The site on this alphaproteobacterial acyl carrier protein poses a problem of mixed chemistry. Its largely helical surface sets leucine, methionine and aromatic side chains beside acidic ones, so a binder covering the greasy parts must also deal with carboxylates that are costly to take out of water. The binder here is a nanobody of 121 residues. All structures and outcomes below are computed predictions rather than measurements, and real binding may differ.

Target sequence: MKPFFFEVVGAISQVLQLAEPPNWTEATRLEADLGMDSGLMLELIMQIEETIPRVVIDQATLSYDQFETVGSVCDFVCASQKQEAVA

Starting nanobody: QVQLVESGGGLVQAGGSLRLSCAASGFTSSLNMVAWYRQAPGKEREWVAAISWSRGSTRYADSVKGRFTISRDNAKNTVYLQMNSLKPEDTAVYYCNVFQFRRYGPNESYWGQGTQVTVSA

In silico complex, binder last:
């Protein structure tokens, strides 16, 4: 399971205001399976930055490819947090 | 054709308040996300606050939480930044940014010309 999988699923669930725990996988597609549009994808970014420590997301690097699946969001979050302390 | 016009900057004493406006015109689709940035002399531009257009969710930099409030008027395509309890370190040029995250075509990022805020001791 990719890093941040549960955190990302939780963030998507909050953006979609779901009452039930989802059974999504890394292959679950945000737009095609979950109906997320660009506005909801930006809401997801805000939610991730609020709930996952030390994530800094640069708008200049955003592309739709990053939001294709739950797995791709996990990869994007991981890349956005790689500046954690080197100590 | 597309324009962002900031207004409301000025000179104010510490502890005072200002309200900035960012009026967006010429846009044919949702703004997606509107943010305020600031740049003080000799420093890099830094993010201050953002508001999403879909749900109106707001987010603030730690340095301004509790003092600044971002809001919007969807009918006027205008975003506001209410700045209270101003400090000399809030002195900067404040910029409005519209980011449009698009499924088709390139993402678009638009910047205003900036409005000066000066906070005297």
């Amino acid at each position: 399971m990719k890093p941040f999988f549960f955190e990302v699923v939780g963030a998507i669930s909050q953006v979609l205001q779901l009452a039930e725990p989802p059974n999504w996988t890394e292959a679950t597609r945000l737009e095609a399976d979950l109906g997320m549009d660009s506005g909801l994808m930006l809401e997801l970014i805000m939610q991730i930055e609020e709930t996952i420590p030390r994530v800094v997301i640069d708008q200049a690097t955003l592309s739709y490819d990053q939001f294709e699946t739950v797995g791709s969001v996990c990869d994007f979050v991981c890349a956005s947090q790689k500046q954690e302390a080197v100590a | 054709q597309v324009q962002l016009v900031e207004s409301g900057g000025g000179l104010v004493q510490a502890g005072g308040s200002l309200r900035l406006s960012c009026a967006a015109s010429g846009f044919t689709s949702s703004l997606n996300m509107v943010a305020w940035y600031r740049q003080a002399p000799g420093k890099e531009r830094e993010w201050v606050a953002a508001i999403s257009w879909s749900r109106g969710s707001t987010r603030y930099a730690d340095s301004v939480k509790g003092r600044f409030t971002i809001s919007r008027d969807n009918a006027k395509n205008t975003v506001y930044l209410q700045m209270n309890s101003l400090k000399p370190e809030d002195t900067a040029v404040y910029y409005c940014n519209v980011f449009q995250f698009r499924r088709y075509g390139p993402n678009e990022s638009y910047w205003g010309q900036g409005t000066q805020v000066t906070v005297s001791a």

Numbering runs sequentially along each chain, with no antibody scheme applied. In the starting model, the nanobody's CDR1 loop lies on target Leu42 and Met46, CDR2 surrounds target Glu43, and CDR3 reaches across to target Leu62 and Tyr64. Each round changes the parent sequence, meaning the best design so far, and is judged against it.

## Round 1: L31G and M33I

Binder Leu31 has no stable contact with the target, while binder Met33 rests on target Leu42 and Met46. Predicted binding improves after L31G and M33I. Ile33 keeps both contacts, Gly31 grazes target Ser38, Gly39 and Leu42, and binder Asn107 gains a hydrogen bond to the backbone of target Gln59. Isoleucine may cover the patch with less flexibility to lose, or glycine may ease the loop's fit. Both changes are carried forward.

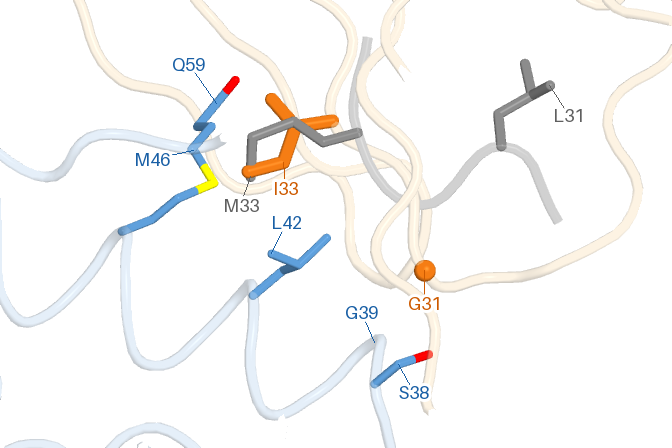
L31G and M33I near target Ser38, Gly39, Leu42, Met46 and Gln59, with old side chains in gray, new ones in orange and target residues in blue. Here and below, any dashes link polar atoms that lie close in one sampled model; the text counts only contacts that most of the models share.

## Round 2: R55P

Binder Arg55 hydrogen-bonds to the backbone of target Val15, and bonds through its own backbone to target Glu43. Next to the parent sequence, the R55P variant is predicted to bind far worse. Pro55 still touches Glu43, but both bonds disappear, as does the one from binder Ser54 to that glutamate. Proline has no backbone NH to offer a carboxylate, which probably compounds the loss of the arginine.

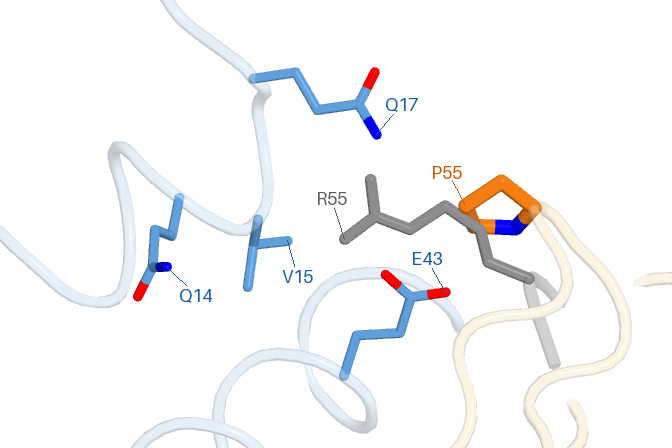
R55P beside target Val15, Gln17 and Glu43.

## Round 3: F101S

Binder Phe101, in CDR3, nestles among target Ser38, Met41, Leu42, Leu62, Ser63, Tyr64 and Phe67. The computed affinity of the F101S variant comes out far behind that of the parent sequence. The nanobody can no longer be placed reliably on the target. Serine is presumably too small and polar for this mostly hydrophobic pocket.

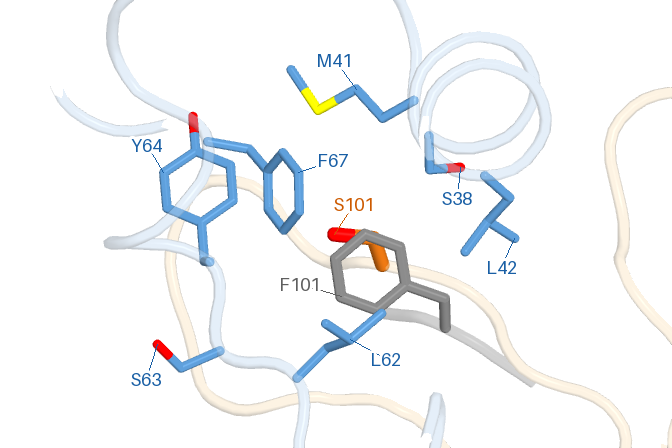
F101S with target Met41, Leu42, Leu62, Tyr64 and Phe67.

## Round 4: S30N and N32S

In the binder's CDR1, Ser30 brushes target Gly39 and Asn32 brushes target Leu42. Introduced together, S30N and N32S improve modelled binding. Asn30 adds a faint contact with target Asp37, and Ser32 stays at the edge of Leu42. These small differences do not explain the gain. Both changes join the parent sequence.

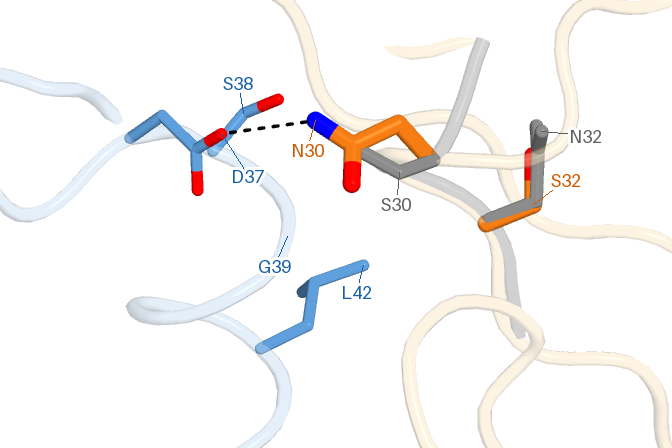
S30N and N32S near target Asp37, Gly39 and Leu42.

## Round 5: S32A and F99V

Binder Ser32 just reaches target Leu42, while binder Phe99 lies against target Leu42, Gln59 and Leu62. Much weaker binding is computed for S32A with F99V. Ala32 sits much as serine does, but Val99 touches target Gln59 and Ala60 and leaves both leucines. Lost hydrophobic cover is the likelier cause, though neither change is tested alone.

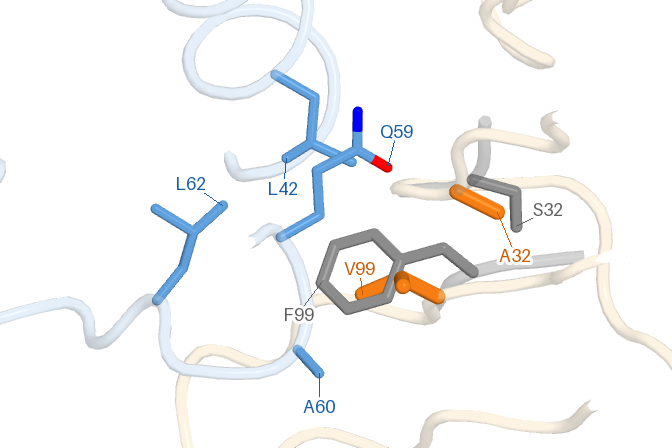
F99V and S32A with target Leu42, Gln59, Ala60 and Leu62.

## Round 6: S52D

Binder Ser52, in CDR2, hydrogen-bonds to target Glu43. For this nanobody, S52D is expected to hinder binding severely. Asp52 puts a negative charge next to the glutamate, which loses its hydrogen bonds to binder Ser54 and the backbone of binder Arg55. Repulsion in a confined space probably unsettles the loop.

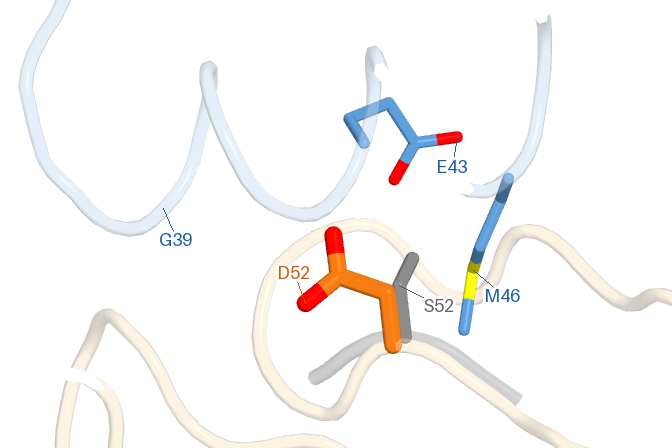
S52D beside target Gly39, Glu43 and Met46.

## Round 7: G31F and F101Q

Binder Gly31 skims target Ser38, Gly39 and Leu42, and binder Phe101 fills the pocket beside target Tyr64. Predicted binding deteriorates sharply after G31F and F101Q. No dependable bound arrangement emerges, so there are no new contacts to read. Given round 3, a polar residue at 101 could be enough to explain this, and the effect of Phe31 stays unknown.

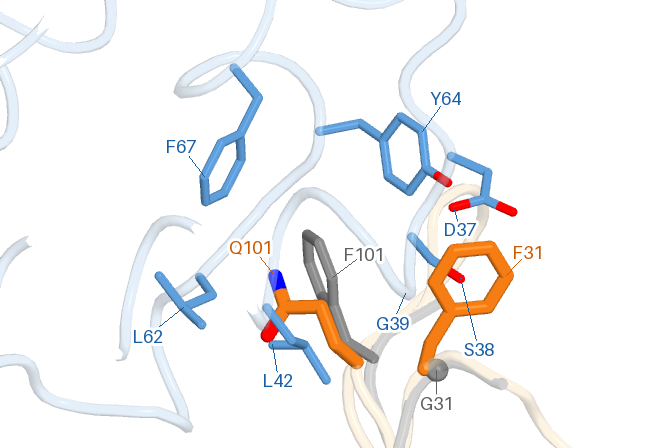
G31F and F101Q laid onto the parent's pose, near target Ser38, Leu42, Leu62, Tyr64 and Phe67.

## Round 8: S54N and R59A

Binder Ser54 touches target Gly39 and hydrogen-bonds to target Glu43. Binder Arg59 lies along target Met46 and forms salt bridges with target Glu49 and Glu50. In the model, the variant with S54N and R59A binds far worse than the parent sequence. Both new residues make only glancing contacts. Losing the salt bridges is a plausible cause, but position 54 may share the blame.

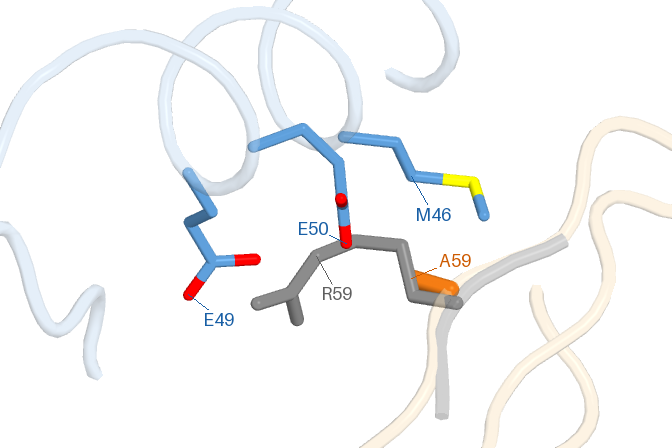
R59A facing target Met46, Glu49 and Glu50.

## Round 9: S52Y and R103M

Binder Ser52 bonds to target Glu43, while binder Arg103 pairs with target Glu31 and leans on target Tyr64. With S52Y and R103M, predicted affinity comes out behind. Tyr52 reaches target Leu42 and Met46, but binder Ile33 loses that methionine. Met103 spreads onto target Asp37, Ser38 and Met41, with no salt bridge. Crowding at 52, the lost charge at 103, or both may outweigh the added packing.

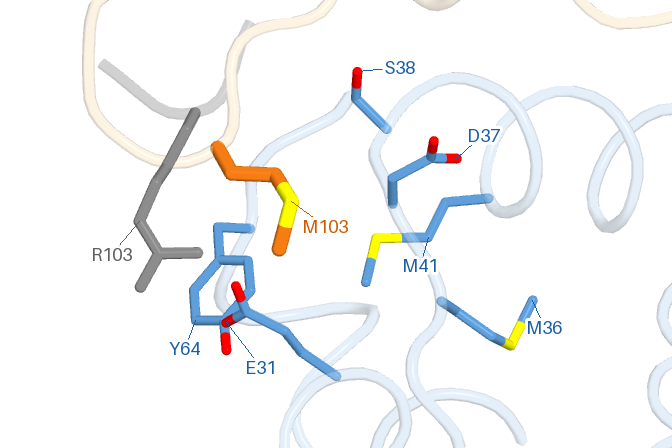
R103M among target Glu31, Asp37, Ser38, Met41 and Tyr64.

## Round 10: R55E

Binder Arg55 touches target Gln17 and holds its hydrogen bonds to target Val15 and Glu43. When introduced into this binder, R55E impairs computed binding. Glu55 merely rests against Glu43, which also loses its bond to binder Ser54. An acidic side chain cannot donate to the Val15 backbone and probably sits poorly near another carboxylate. Keeping a backbone NH may be why it costs less than proline.

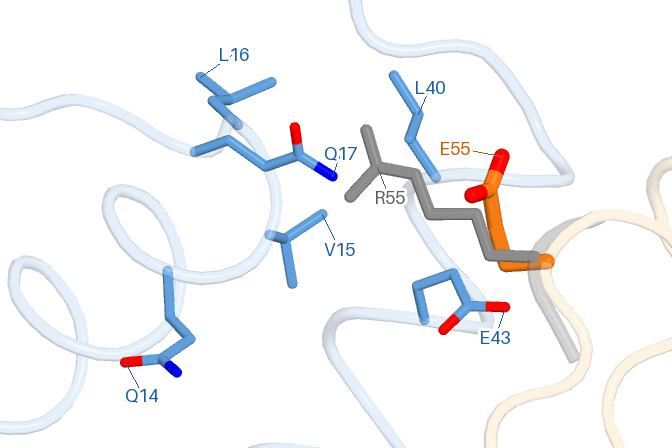
R55E near target Val15, Gln17, Leu40 and Glu43.

## Round 11: S52A

This change removes the hydroxyl that binder Ser52 offers to target Glu43. Tighter binding is computed for S52A. Ala52 fits against target Glu43 and Met46, binder Ala50 reaches the same methionine, and binder Arg55 meets target Leu40. Binder Ser54 trades its bond to Glu43 for simple packing. A snugger fit seems to repay the lost hydrogen bonds, perhaps because other CDR2 donors still satisfy the carboxylate. S52A is carried forward.

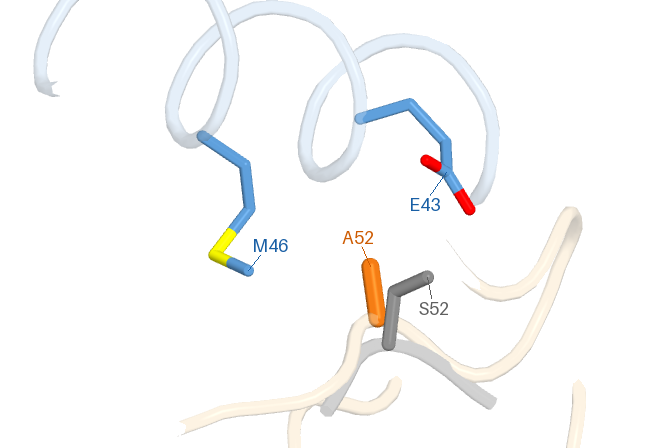
S52A with target Glu43 and Met46.

## Round 12: N30S

In the current parent sequence, binder Asn30 hydrogen-bonds to target Asp37. N30S is predicted to be roughly binding-neutral. The restored serine only grazes target Asp37 and Gly39, so this peripheral bond appears to be worth little. That hints that N32S mattered more in round 4, although the background has since changed. Asn30 stays.

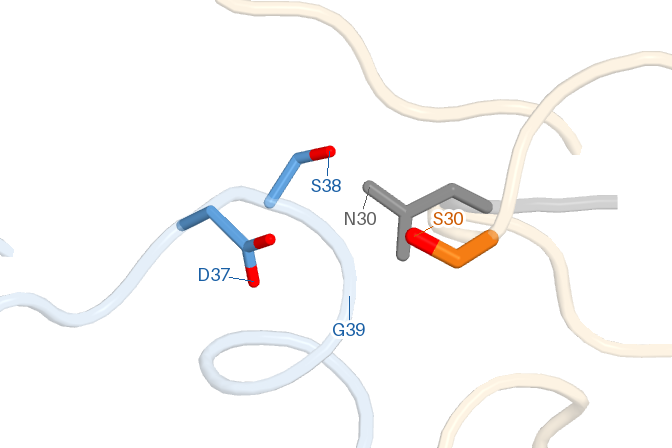
N30S beside target Asp37, Ser38 and Gly39.

## Round 13: F101D

The ring of binder Phe101 sits against target Met41, Leu42, Leu62 and their aromatic neighbours. Modelled binding deteriorates greatly after F101D. As with serine and glutamine here, the prediction cannot settle on a complex. Aspartate gives up the ring's packing and would probably pay a further price for burying a charge.

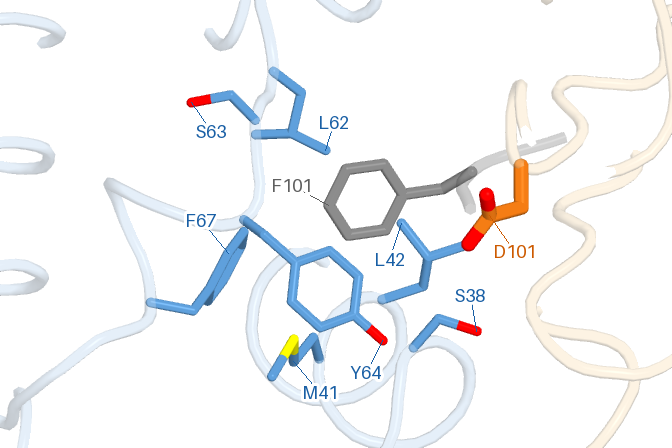
F101D laid onto the parent's pose, among target Met41, Leu42, Leu62, Tyr64 and Phe67.

## Round 14: G56N

Binder Gly56 hydrogen-bonds through its backbone to target Glu43. Next to the parent sequence, the G56N variant is expected to bind much worse. Asn56 makes no lasting contact, and binder Ser57 also loses its backbone bond to Glu43. The glutamate instead gains a hydrogen bond from binder Ser54 and a salt bridge with binder Arg55, apparently poor compensation. Glycine likely permits a turn that aims the backbone NH groups at the carboxylate.

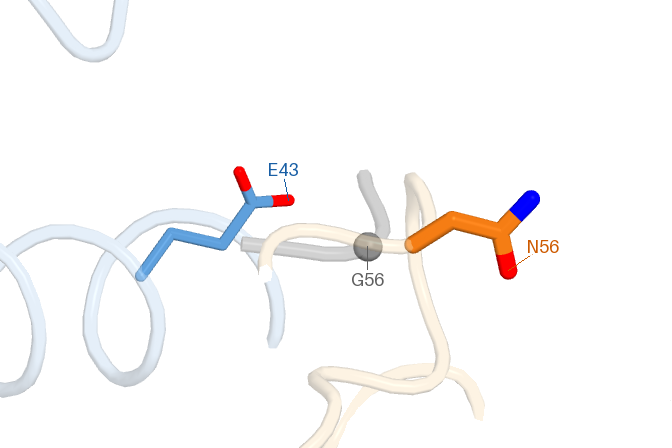
G56N next to target Glu43.

## Round 15: G31S

Binder Gly31 lies just within reach of target Ser38, Gly39 and Leu42. The predicted affinity of the G31S variant comes out about even with the parent sequence. Ser31 touches target Ser38 and hydrogen-bonds to it, but may only be replacing bonds to water. Gly31 is retained.

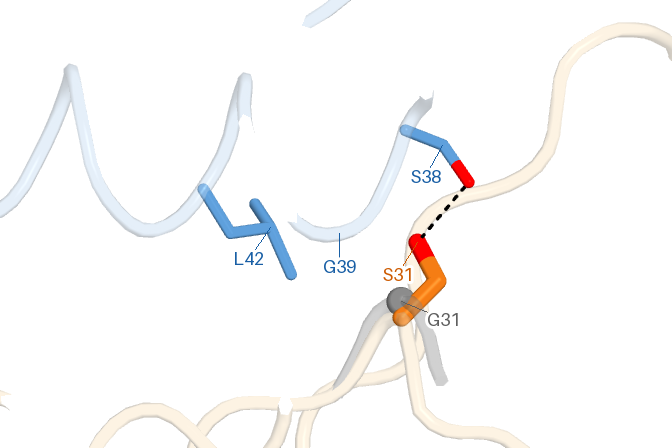
G31S near target Ser38, Gly39 and Leu42.

## Round 16: I33L and R59I

Binder Ile33 covers target Leu42 and Met46, and binder Arg59 bridges to target Glu49 and Glu50. Together, I33L and R59I strongly impair predicted binding. Leu33 keeps only Met46, while Ile59 touches target Met46 and Glu49 without any charge pairing. As in round 8, the lost salt bridges are a likely cause, but poorer packing at 33 could also contribute.

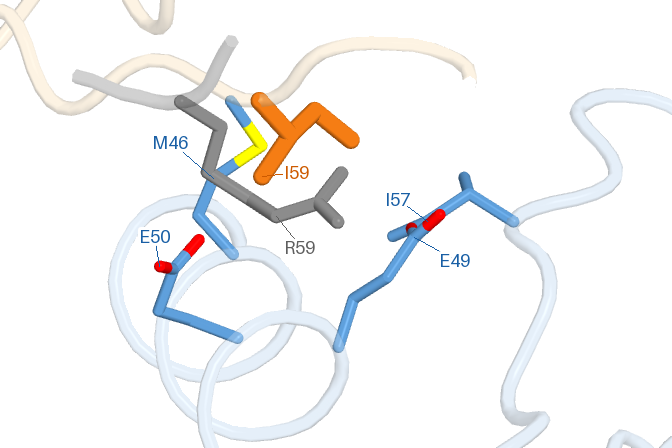
R59I with target Met46, Glu49, Glu50 and Ile57.

## Round 17: A52N

Binder Ala52 is tucked against target Glu43 and Met46. In the model, A52N hinders binding badly. Asn52 hydrogen-bonds to target Glu43 and the backbone of target Gly39, yet binder Ala50 and Ser54 lose their packing. Along with the aspartate and tyrosine variants, this suggests that small size matters more here than hydrogen bonding.

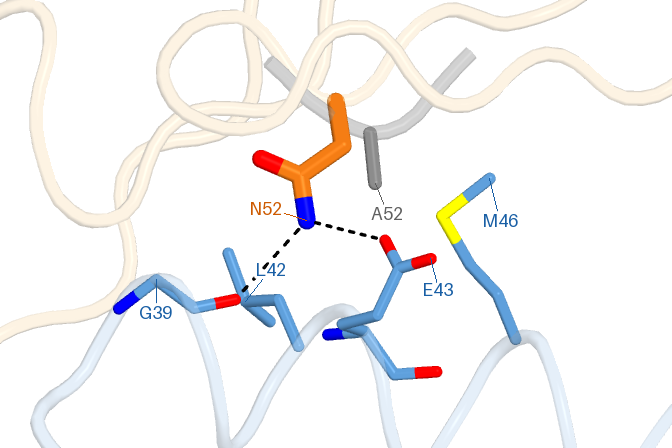
A52N among target Gly39, Leu42, Glu43 and Met46.

## Round 18: V34I and N107G

Binder Val34 has no persistent target contact, while binder Asn107 bonds to the backbone of target Gln59 and Leu62. Far weaker binding is computed for V34I with N107G. Gly107 makes only a backbone bond to Leu62, Ile34 stays off the target, and binder Ile33 and Ala50 lose target Met46. A looser CDR3 or a shift caused by the bulkier Ile34 could be responsible.

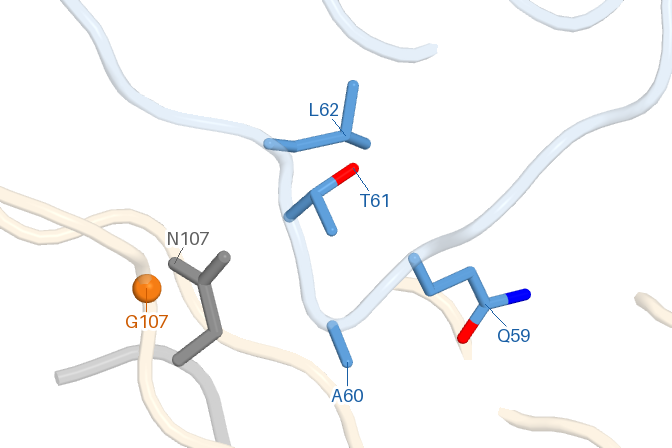
N107G beside target Gln59, Ala60, Thr61 and Leu62.

## The resulting design

The best design is the one from round 11. It carries S30N, L31G, N32S, M33I and S52A, has a confidently modelled interface, and is predicted to bind far better than the starting nanobody.

Final sequence: QVQLVESGGGLVQAGGSLRLSCAASGFTSNGSIVAWYRQAPGKEREWVAAIAWSRGSTRYADSVKGRFTISRDNAKNTVYLQMNSLKPEDTAVYYCNVFQFRRYGPNESYWGQGTQVTVSA

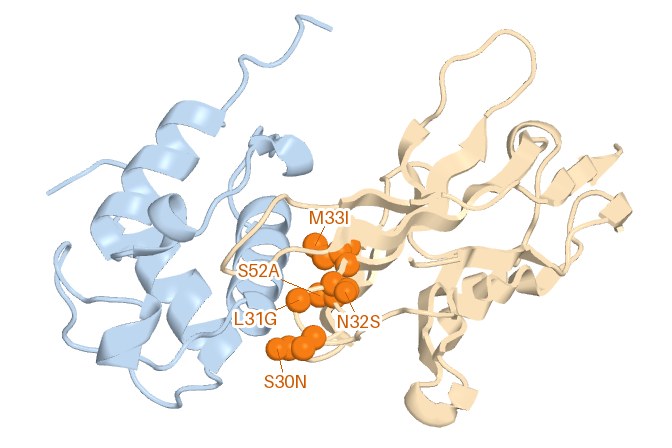
The whole final complex, with the target in pale blue, the binder in pale orange and side chains that differ from the start as orange spheres.

## What this target wants

The predictions favor a hydrophobic centre, with binder Phe101 in the pocket lined by target Met41, Leu42, Leu62, Tyr64 and Phe67. Paired changes also support binder Phe99 and Ile33 over the adjoining nonpolar surface.

Around target Glu43, they favor a compact CDR2 that donates backbone hydrogen bonds, with a small Ala52, an arginine at 55 and a glycine at 56. At the rim, the favored partners are binder Arg59 for target Glu49 and Glu50, binder Arg103 for target Glu31, and binder Asn107 for the target backbone, though each is tested only alongside another change. Small residues suit binder positions 31 and 32, and extra hydrogen bonds from 30 or 31 add little to predicted affinity.

The changes to avoid in the binder are polar replacements for Phe101, acids at 52 or 55, proline at 55, added bulk at 52 or 56, and probably any loss of the rim arginines.